# Reading a Helical Interface: a Minibinder against an RNase A-like Domain

The target is an RNase A-like domain-containing protein from Pantoea, and the binder is a small helical protein. The site poses a mixed chemical problem. Two target helices offer a shallow, greasy surface of small and medium side chains. Beside them runs a glycine-rich loop with exposed backbone, and at the far edge a tryptophan sits next to a histidine. A good binder has to cover the grease, satisfy the polar backbone and find a partner for the aromatic edge. Every structure here is modelled, and every effect on binding is a computed estimate drawn from the interface, not a laboratory result.

Target sequence: MAPLWRLQATRTVRVAAVRSGRINLAVHEALAGSTGGHTLERHIGKTAEELVARLERRPSLYATSSFRTVNEAEQLISRVIRDNSHQIEMWVKHLPPGMNAKMELERIFATQTGIMIRRGSPDVIRCYRVRLVLRFEQWHGKLYFILTAFPKA

Starting binder sequence: MSSSSRPITKEDRRFIAVIAKKLAKIYGTDDGELIREFDRRSKDAKTLEEAFEVLRSLLNPEQRKVLDEIMDILL

Predicted structure:
């Protein structure tokens, strides 16, 4: 008989790859492989100048944003996940076999979550929201992870 | 038991190699040498767990902490 934690790991560890306490972005980015995991590179500790430079390099983007630090990002993202844990579990449970999927979540915070720059404006916008994109993959026993996360106004 | 003890596949090795490349990028280490050594040493690995242990032996302490969490999730 397979160990109980392995049966749960086949299903509930894949769901719990986003831990209920505090997420580790490096873990999620490593698990995302080539398909995602861009939060650390794109959305942590960026200055307004760096955000403008990214807009210039990526003409299709209408805005760029950044959390202040990795620690703050992990805390904020963990709060979004904790507050939506039932919705995430139901989403994963109801996905058809063989389906890859995305879930987008958003939460408003009372405190500033980061900064944002919009195309065509020099204004630094203070953010009070976090947008979180989860990816569900039918690889190695059904895994979900953070595809990207960023602050929003 | 178990999925950690089953015979390793080429897909499993590719998956672990991608994890290795991401950890090198995240922590600013040379991914070319890491991947070459992983490929060379993992040829004799017979299970998923053995291949992960090969990768673990090639990583620095920060990368190992992250890999240990990954192994706890997957194994």
């Amino acid at each position: 008989m397979a160990p109980l934690w392995r049966l749960q790991a086949t299903r509930t560890v894949r769901v719990a790859a986003v831990r209920s306490g505090r997420i580790n972005l490096a873990v999620h980015e490593a698990l995302a492989g080539s398909t995602g995991g861009h939060t650390l590179e794109r959305h942590i500790g960026k200055t307004a100048e760096e955000l403008v430079a990214r807009l210039e390099r990526r003409p299709s983007l209408y805005a760029t944003s950044s959390f202040r630090t990795v620690n703050e990002a992990e805390q904020l993202i963990s709060r979004v996940i904790r507050d939506n844990s039932h919705q995430i579990e139901m989403w994963v449970k109801h996905l058809p076999p063989g389906m890859n999927a995305k879930m987008e979540l958003e939460r408003i915070f009372a405190t500033q979550t980061g900064i944002m720059i919009r195309r065509g404006s020099p204004d630094v916008i203070r953010c009070y929201r976090v947008r979180l994109v989860l990816r569900f993959e039918q690889w190695h026993g059904k895994l979900y992870f953070i595809l990207t996360a960023f602050p929003k106004a | 038991m178990s999925s950690s003890s089953r015979p390793i596949t080429k897909e499993d090795r590719r998956f672990i190699a991608v994890i290795a490349k991401k950890l090198a990028k995240i922590y600013g280490t040379d991914d070319g040498e890491l991947i070459r050594e992983f490929d060379r040493r993992s040829k004799d690995a017979k299970t998923l767990e053995e291949a992960f242990e090969v990768l673990r032996s090639l990583l620095n302490p920060e990368q190992r902490k992250v890999l240990d969490e990954i192994m706890d999730i997957l194994l």

In the target, A26, V27, A30 and L31 form the greasy helical surface, G33 to G37 the loop, and W139 and H140 the edge. The starting binder answers with helix 1 (F15, V18, I19, K22, L23, K25, I26) and helix 4 (V66, E69, I70, L74). This design is the first reference; each mutant is compared with the reference of its moment.

## L23->I + L74->Q

One change reshapes a greasy side chain in helix 1; the other puts an amide near the end of helix 4. The mutant is a poorer predicted binder than the reference, which stays in place. In the reference, L23 rests against the target's A30 and L74 against L31. I23 and Q74 only graze those residues, and the whole binder shifts. Polar Q74 is probably a weak match for greasy L31, though the two changes cannot be separated.

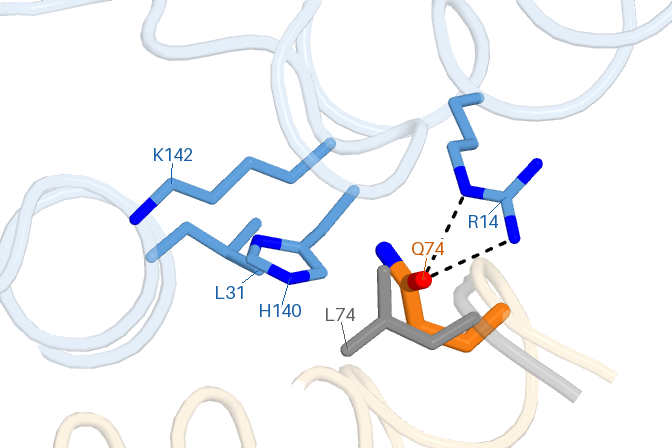
Close-up of L74->Q near target residues L31 and H140, with the old side chain gray, the new one orange and the target's residues blue. Dashes in these pictures mark polar contacts in a single prediction; the discussion ignores those that don't recur across predictions.

## M1->Q + F15->Y + I70->V

Here the changes fall at the binder's first residue, in helix 1 and in helix 4. Together they are predicted to boost binding, and the mutant becomes the new reference. Residue 1 has no steady contact before or after. F15 lies against W139; Y15 keeps that contact, adds H140 and G33, and hydrogen-bonds to the backbone of L31. V70 still covers L31 and now reaches V27. A likely reason is that tyrosine keeps the aromatic ring while adding a polar hydroxyl.

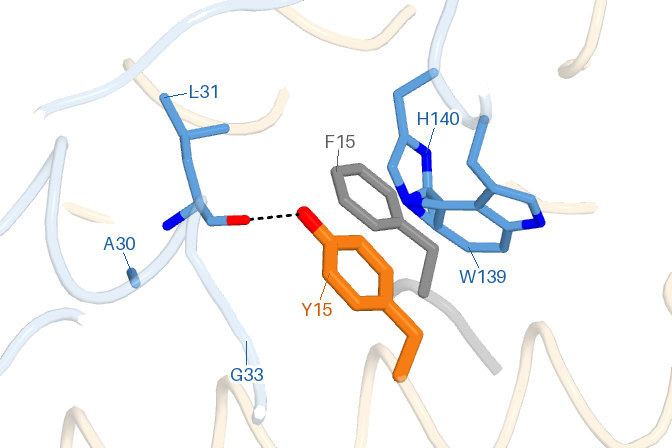
Close-up of F15->Y beside target residues L31, G33, W139 and H140.

## R6->L + V18->G

A loop arginine becomes leucine, and a helix 1 valine loses its side chain altogether. The mutant is computed to be favorable and replaces the reference. That is not obvious from the changed positions: residue 6 has no steady contact either way, and G18 merely skims G33 and S34, where V18 sat firmly. Elsewhere, the binder's D12 gains a hydrogen bond to H140, and K22 settles against E29 and A30. The contacts explain the gain only in part.

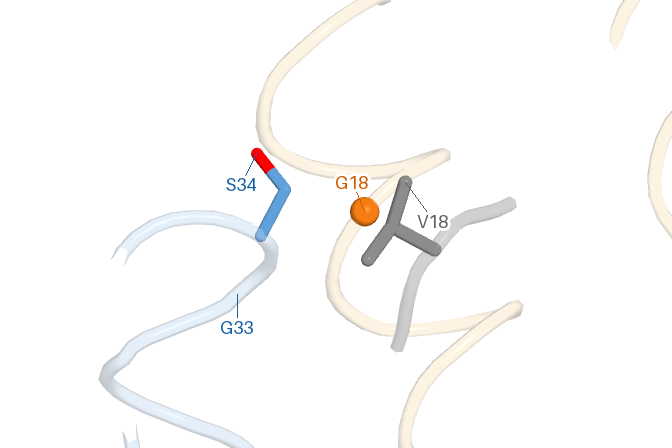
Close-up of V18->G facing target residues G33 and S34.

## S3->Q + Y15->D + I19->V

This mutant alters the N-terminal loop and two positions in helix 1. It is predicted to diminish binding, so the reference holds. S3 touches L7 and hydrogen-bonds to K142; Q3 moves to H140 instead. D15 still meets W139, now with a hydrogen bond, but the bond to the L31 backbone is gone. V19, one carbon shorter than isoleucine, makes only glancing contact with A30. A charged aspartate in place of an aromatic ring is a plausible cost beside L31 and W139.

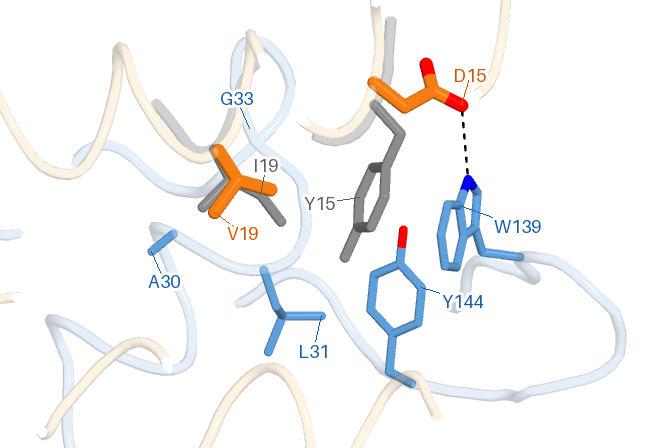
Close-up of Y15->D and I19->V near target residues A30, L31, G33 and W139.

## L23->Y + E69->Q

Helix 1 receives a bulky aromatic, and helix 4 trades a carboxylate for its neutral amide. The result is a much poorer predicted binder, and the reference is kept. Y23 hardly meets A30, which L23 covers. Q69 still lies against V27, so that contact does not account for the drop. K22 also loses A30, and V70 loses L31. Perhaps the large ring suits small A30 badly, but the loss of charge at 69 may matter too.

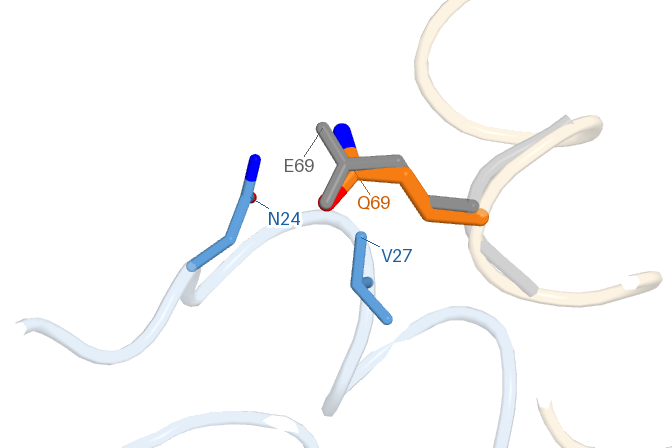
Close-up of E69->Q near target residues N24 and V27.

## F52->L + L74->F

The ring leaves helix 3 and another arrives in helix 4. Against the reference, this pair is computed to be strongly unfavorable, and it is not carried forward. F52 only brushes W139, and L52 has no steady contact at all. L74 covers L31 and W139 while its backbone hydrogen-bonds to K142. F74 keeps W139 and picks up H140 and L143, but gives up L31 and the K142 bond as the binder shifts. The larger ring probably cannot fill leucine's place without moving its surroundings.

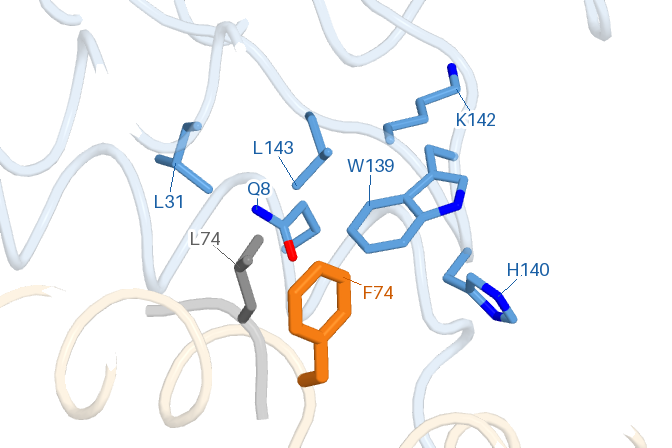
Close-up of L74->F among target residues L31, W139, H140, K142 and L143.

## I26->P + L48->E

Proline enters the middle of helix 1, and a negative charge enters helix 3. This mutant is predicted to diminish binding severely, leaving the reference unchanged. I26 bridges A26 and L40, and L48 rests on W139; neither replacement keeps a steady contact. The salt bridge from K25 to the target's E41 also disappears as the pose moves. Proline fits poorly inside a helix, which may be part of the cause.

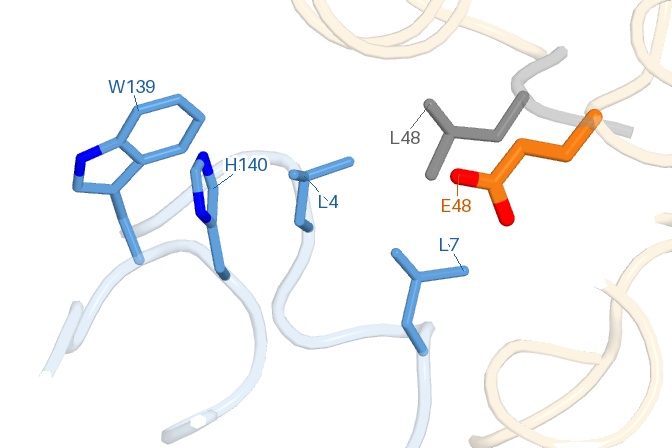
Close-up of L48->E near target residues L4, L7, W139 and H140.

## S3->M + L74->P

The loop serine becomes a long, greasy side chain, and proline is placed in helix 4. Compared with the reference, the mutant is a far poorer predicted binder and is set aside. M3 loses both L7 and the hydrogen bond to K142. P74 gives up L31, W139 and K142, keeping only a faint touch on R14, and the binder moves. Proline's small, rigid ring is likely a poor substitute for leucine's reach.

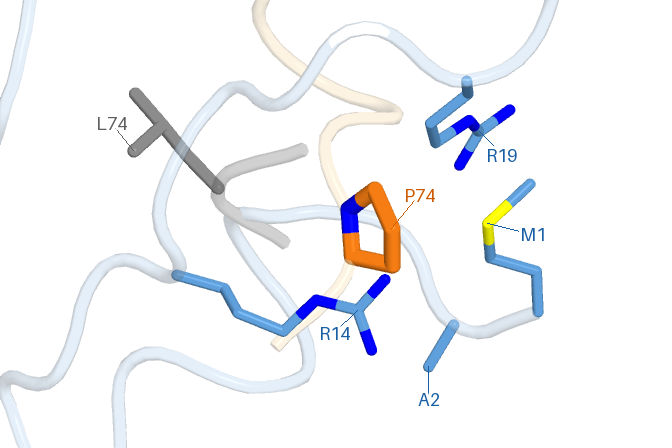
Close-up of L74->P, with the old binder laid onto the new pose, near target residues R14 and R19.

## L48->A + L74->F

Helix 3 is trimmed to alanine while helix 4 gains a ring. The pair is computed to be unfavorable, and the reference survives. A48 leaves W139 for the target's W5. F74 holds L31 and adds W5, H140 and L143, yet loses W139 and the K142 bond. D12 also loses its bond to H140, and V70 its contact with V27. New contacts at 74 evidently do not repay what is lost; shortening L48 is one possible reason.

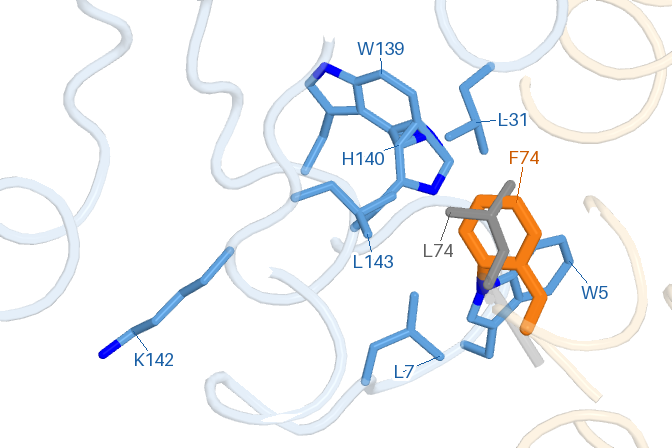
Close-up of L74->F among target residues W5, L31, W139, H140 and L143.

## I19->Y + E69->Q

Tyrosine now replaces isoleucine in helix 1, alongside the neutral amide in helix 4. Binding is predicted to be diminished by a wide margin, and the reference remains. Locally this looks surprising: Y19 keeps A30 and adds L31, G33 and W139, while Q69 keeps V27. The losses lie elsewhere, in Y15's hydrogen bond to the L31 backbone, V70's contact with V27 and I73's with L31. The bulkier side chain may crowd out its neighbors.

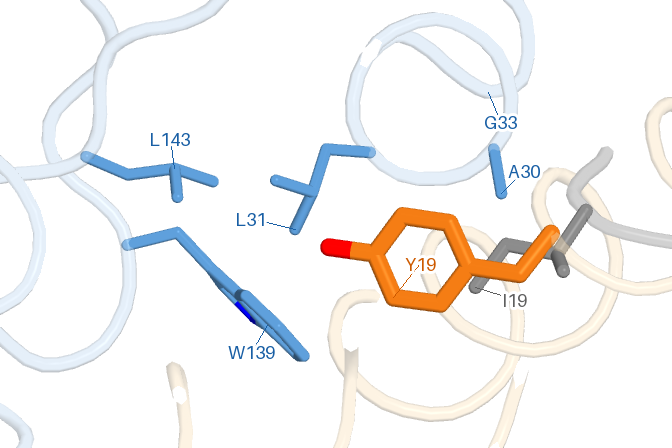
Close-up of I19->Y beside target residues A30, L31, G33 and W139.

## D12->E + G18->T

Both changes are in helix 1: one lengthens an acid, the other restores a side chain at 18. The mutant is a poorer predicted binder, so the reference stands. D12 hydrogen-bonds to W139 and H140; E12 turns to a salt bridge with the target's R6. T18 does regain G33 and S34, but the pose shifts, and L48 and L74 both leave W139. The extra length of glutamate is a reasonable suspect.

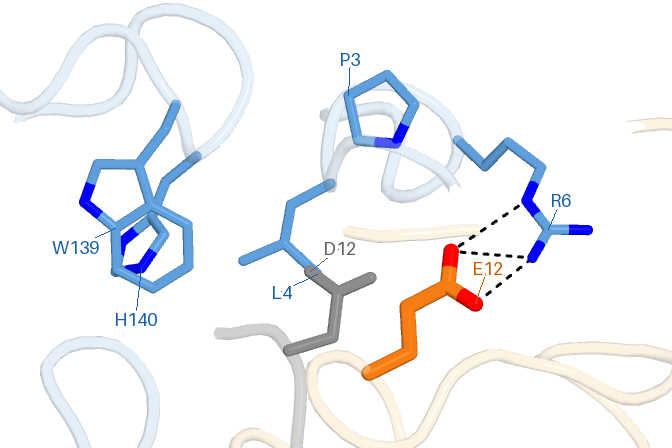
Close-up of D12->E near target residues R6, W139 and H140.

## S3->N + D72->W

An amide appears in the N-terminal loop and a large aromatic on helix 4. The mutant is predicted to boost binding and becomes the reference. S3's contacts with L7 and K142 give way to a hydrogen bond from N3 to the backbone of H140. W72 only grazes R11, much as D72 grazed R14. E69 now also lies against R19. Removing D72's negative charge changes little that the contacts reveal, so the polar fit of N3 is the more visible explanation.

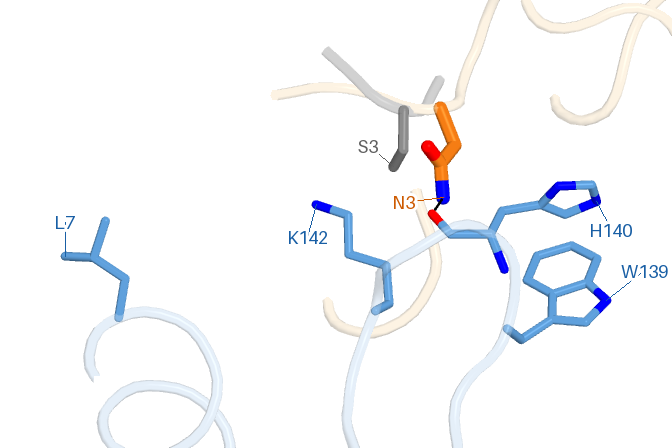
Close-up of S3->N near target residues L7, W139, H140 and K142.

## L48->Q + V66->L + E69->N

One change falls in helix 3 and two in helix 4. Together they are computed to be strongly unfavorable, and the reference is retained. In that reference L48 covers W139 and H140, V66 covers A26 and V27, and E69 pairs with R19 in a salt bridge. For the mutant, the model finds no placement it can trust, so its contacts cannot be read. Losing E69's charge opposite R19 is a plausible contributor.

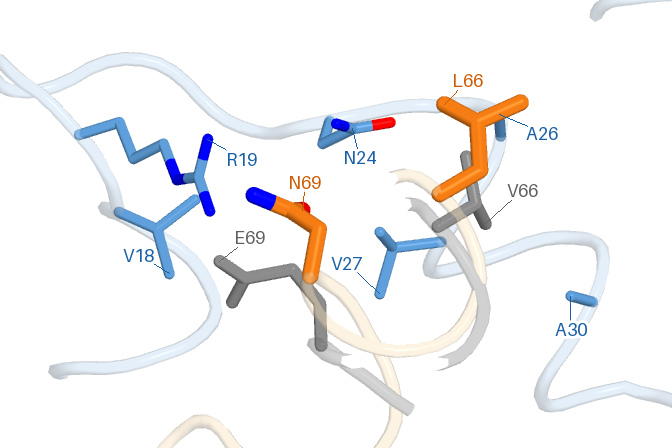
Close-up of V66->L and E69->N, with the variant laid onto the earlier design's pose, near target residues R19, A26 and V27.

## N3->D + K22->Y

The loop amide becomes an acid, and the helix 1 lysine becomes an aromatic. This is a poorer predicted binder than the reference, which is kept. D3 loses the hydrogen bond to the H140 backbone. K22 reaches the backbone of G36 and G37, whereas Y22 turns to E29 and A30. The pose shifts, and L23 and I26 lose contacts with A30 and A26. Tyrosine probably cannot replace lysine's long, charged reach into the loop.

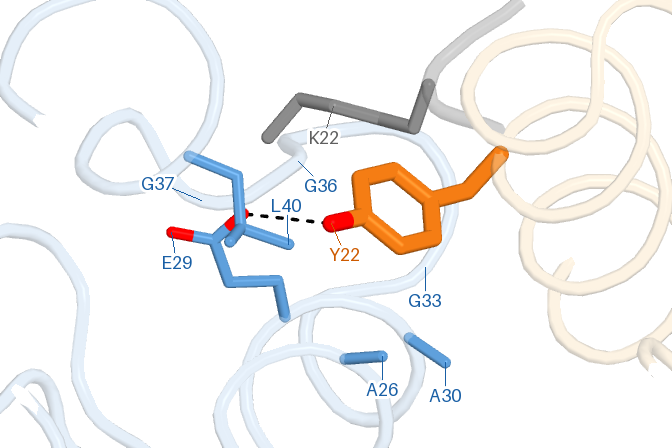
Close-up of K22->Y near target residues E29, A30, G36 and G37.

## Y15->L + I26->M + E69->L

Three positions turn to flexible or purely greasy side chains, two in helix 1 and one in helix 4. Binding is predicted to be greatly diminished, and the reference carries on. M26 keeps A26 and L40 and even adds E29 and A30, so its contacts do not explain the drop. L15 keeps W139 but loses L31, including the bond to its backbone. L69 keeps V27 but, having no charge, cannot pair with R19.

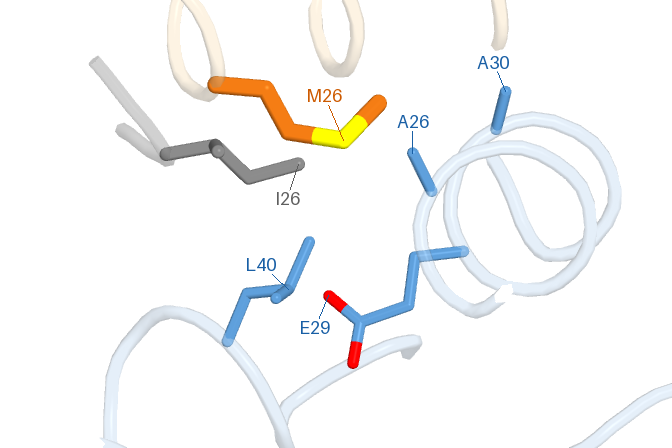
Close-up of I26->M among target residues A26, E29, A30 and L40.

## Y15->L + E69->D + V70->M

L15 returns, now with a shorter acid and a longer greasy side chain in helix 4. The mutant is a far poorer predicted binder than the reference and is not adopted. L15 again loses L31. D69 retains the charge yet no longer reaches R19, perhaps because it is shorter. M70 holds L31 but exchanges V27 for A30. N3's bond to the H140 backbone also vanishes.

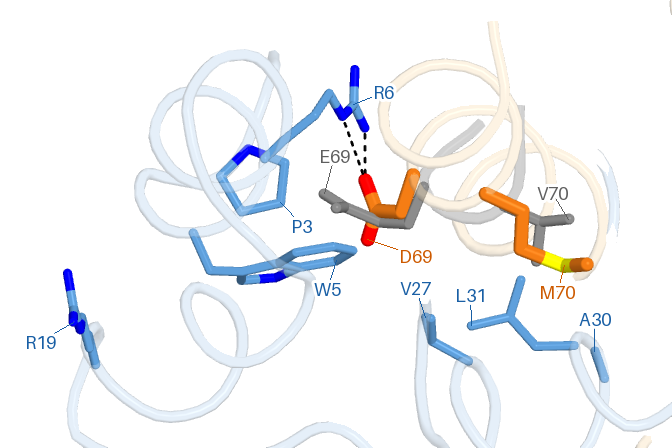
Close-up of E69->D and V70->M near target residues R19, V27, A30 and L31.

## L6->M + I73->G + L74->R

The last set touches the loop and the end of helix 4. It is computed to be strongly unfavorable, so the reference is unchanged. L6 rests on H140, I73 on V15 and L31, and L74 on L31 and W139; none of the replacements keeps a steady contact. N3 and D12 also lose their hydrogen bonds as the pose moves. Removing one greasy side chain and charging another likely strips the cover from L31.

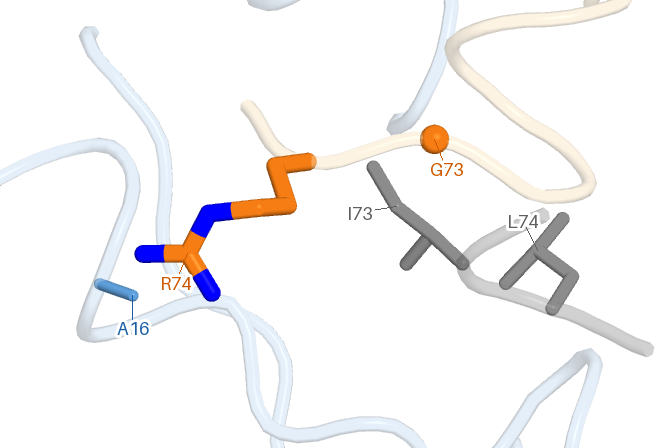
Close-up of I73->G and L74->R, with the old binder laid onto the new pose, near target residue A16.

## The final design

The best design overall is the mutant that introduced N3 and W72, on top of Q1, L6, Y15, G18 and V70. It is a far better predicted binder than the starting design, and its modelled interface is confident. Whether it binds in reality is unknown.

Final binder sequence: QSNSSLPITKEDRRYIAGIAKKLAKIYGTDDGELIREFDRRSKDAKTLEEAFEVLRSLLNPEQRKVLDEVMWILL

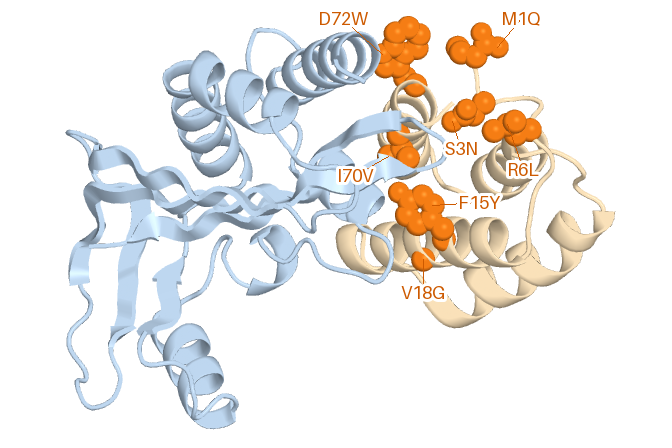
The whole final complex, with the target pale blue, the binder pale orange and the side chains that differ from the start shown as orange spheres.

## What this target wants from a binder

Every mutant combines at least two changes, so these lessons describe what the predictions favor, not proven effects of single residues.

At the greasy surface, the predictions favor medium-sized aliphatic side chains: I19, L23 and I26 on helix 1, and V66, V70, I73 and L74 on helix 4. Position 74 is the most thoroughly tested. Glutamine, phenylalanine, proline and arginine all appear there only in poorer mutants, even when phenylalanine gains contacts. More contact at one residue is no guarantee of a better whole.

At the aromatic edge, Y15 combines a ring for W139 with a hydrogen bond to the L31 backbone; aspartate and leucine both accompany losses. L48 also covers W139, and alanine, glutamine and glutamate there all come with poorer predictions. D12 suits W139 and H140 better than the longer glutamate, as far as one paired test can show. In the loop, N3 is favored over serine in one pairing, while aspartate loses its bond to the H140 backbone.

For polar partners, K22 should keep its reach to the glycine loop's backbone, and E69 its charge and length opposite R19. Glutamine, asparagine, leucine and aspartate at 69 all sit in much poorer mutants, always with other changes. G18 is a useful caution: glycine there belongs to an improved mutant, and threonine to a poorer one despite touching the loop more.

What to avoid follows from this: proline within the helices, charge against L31 or W139, and oversized rings facing A30.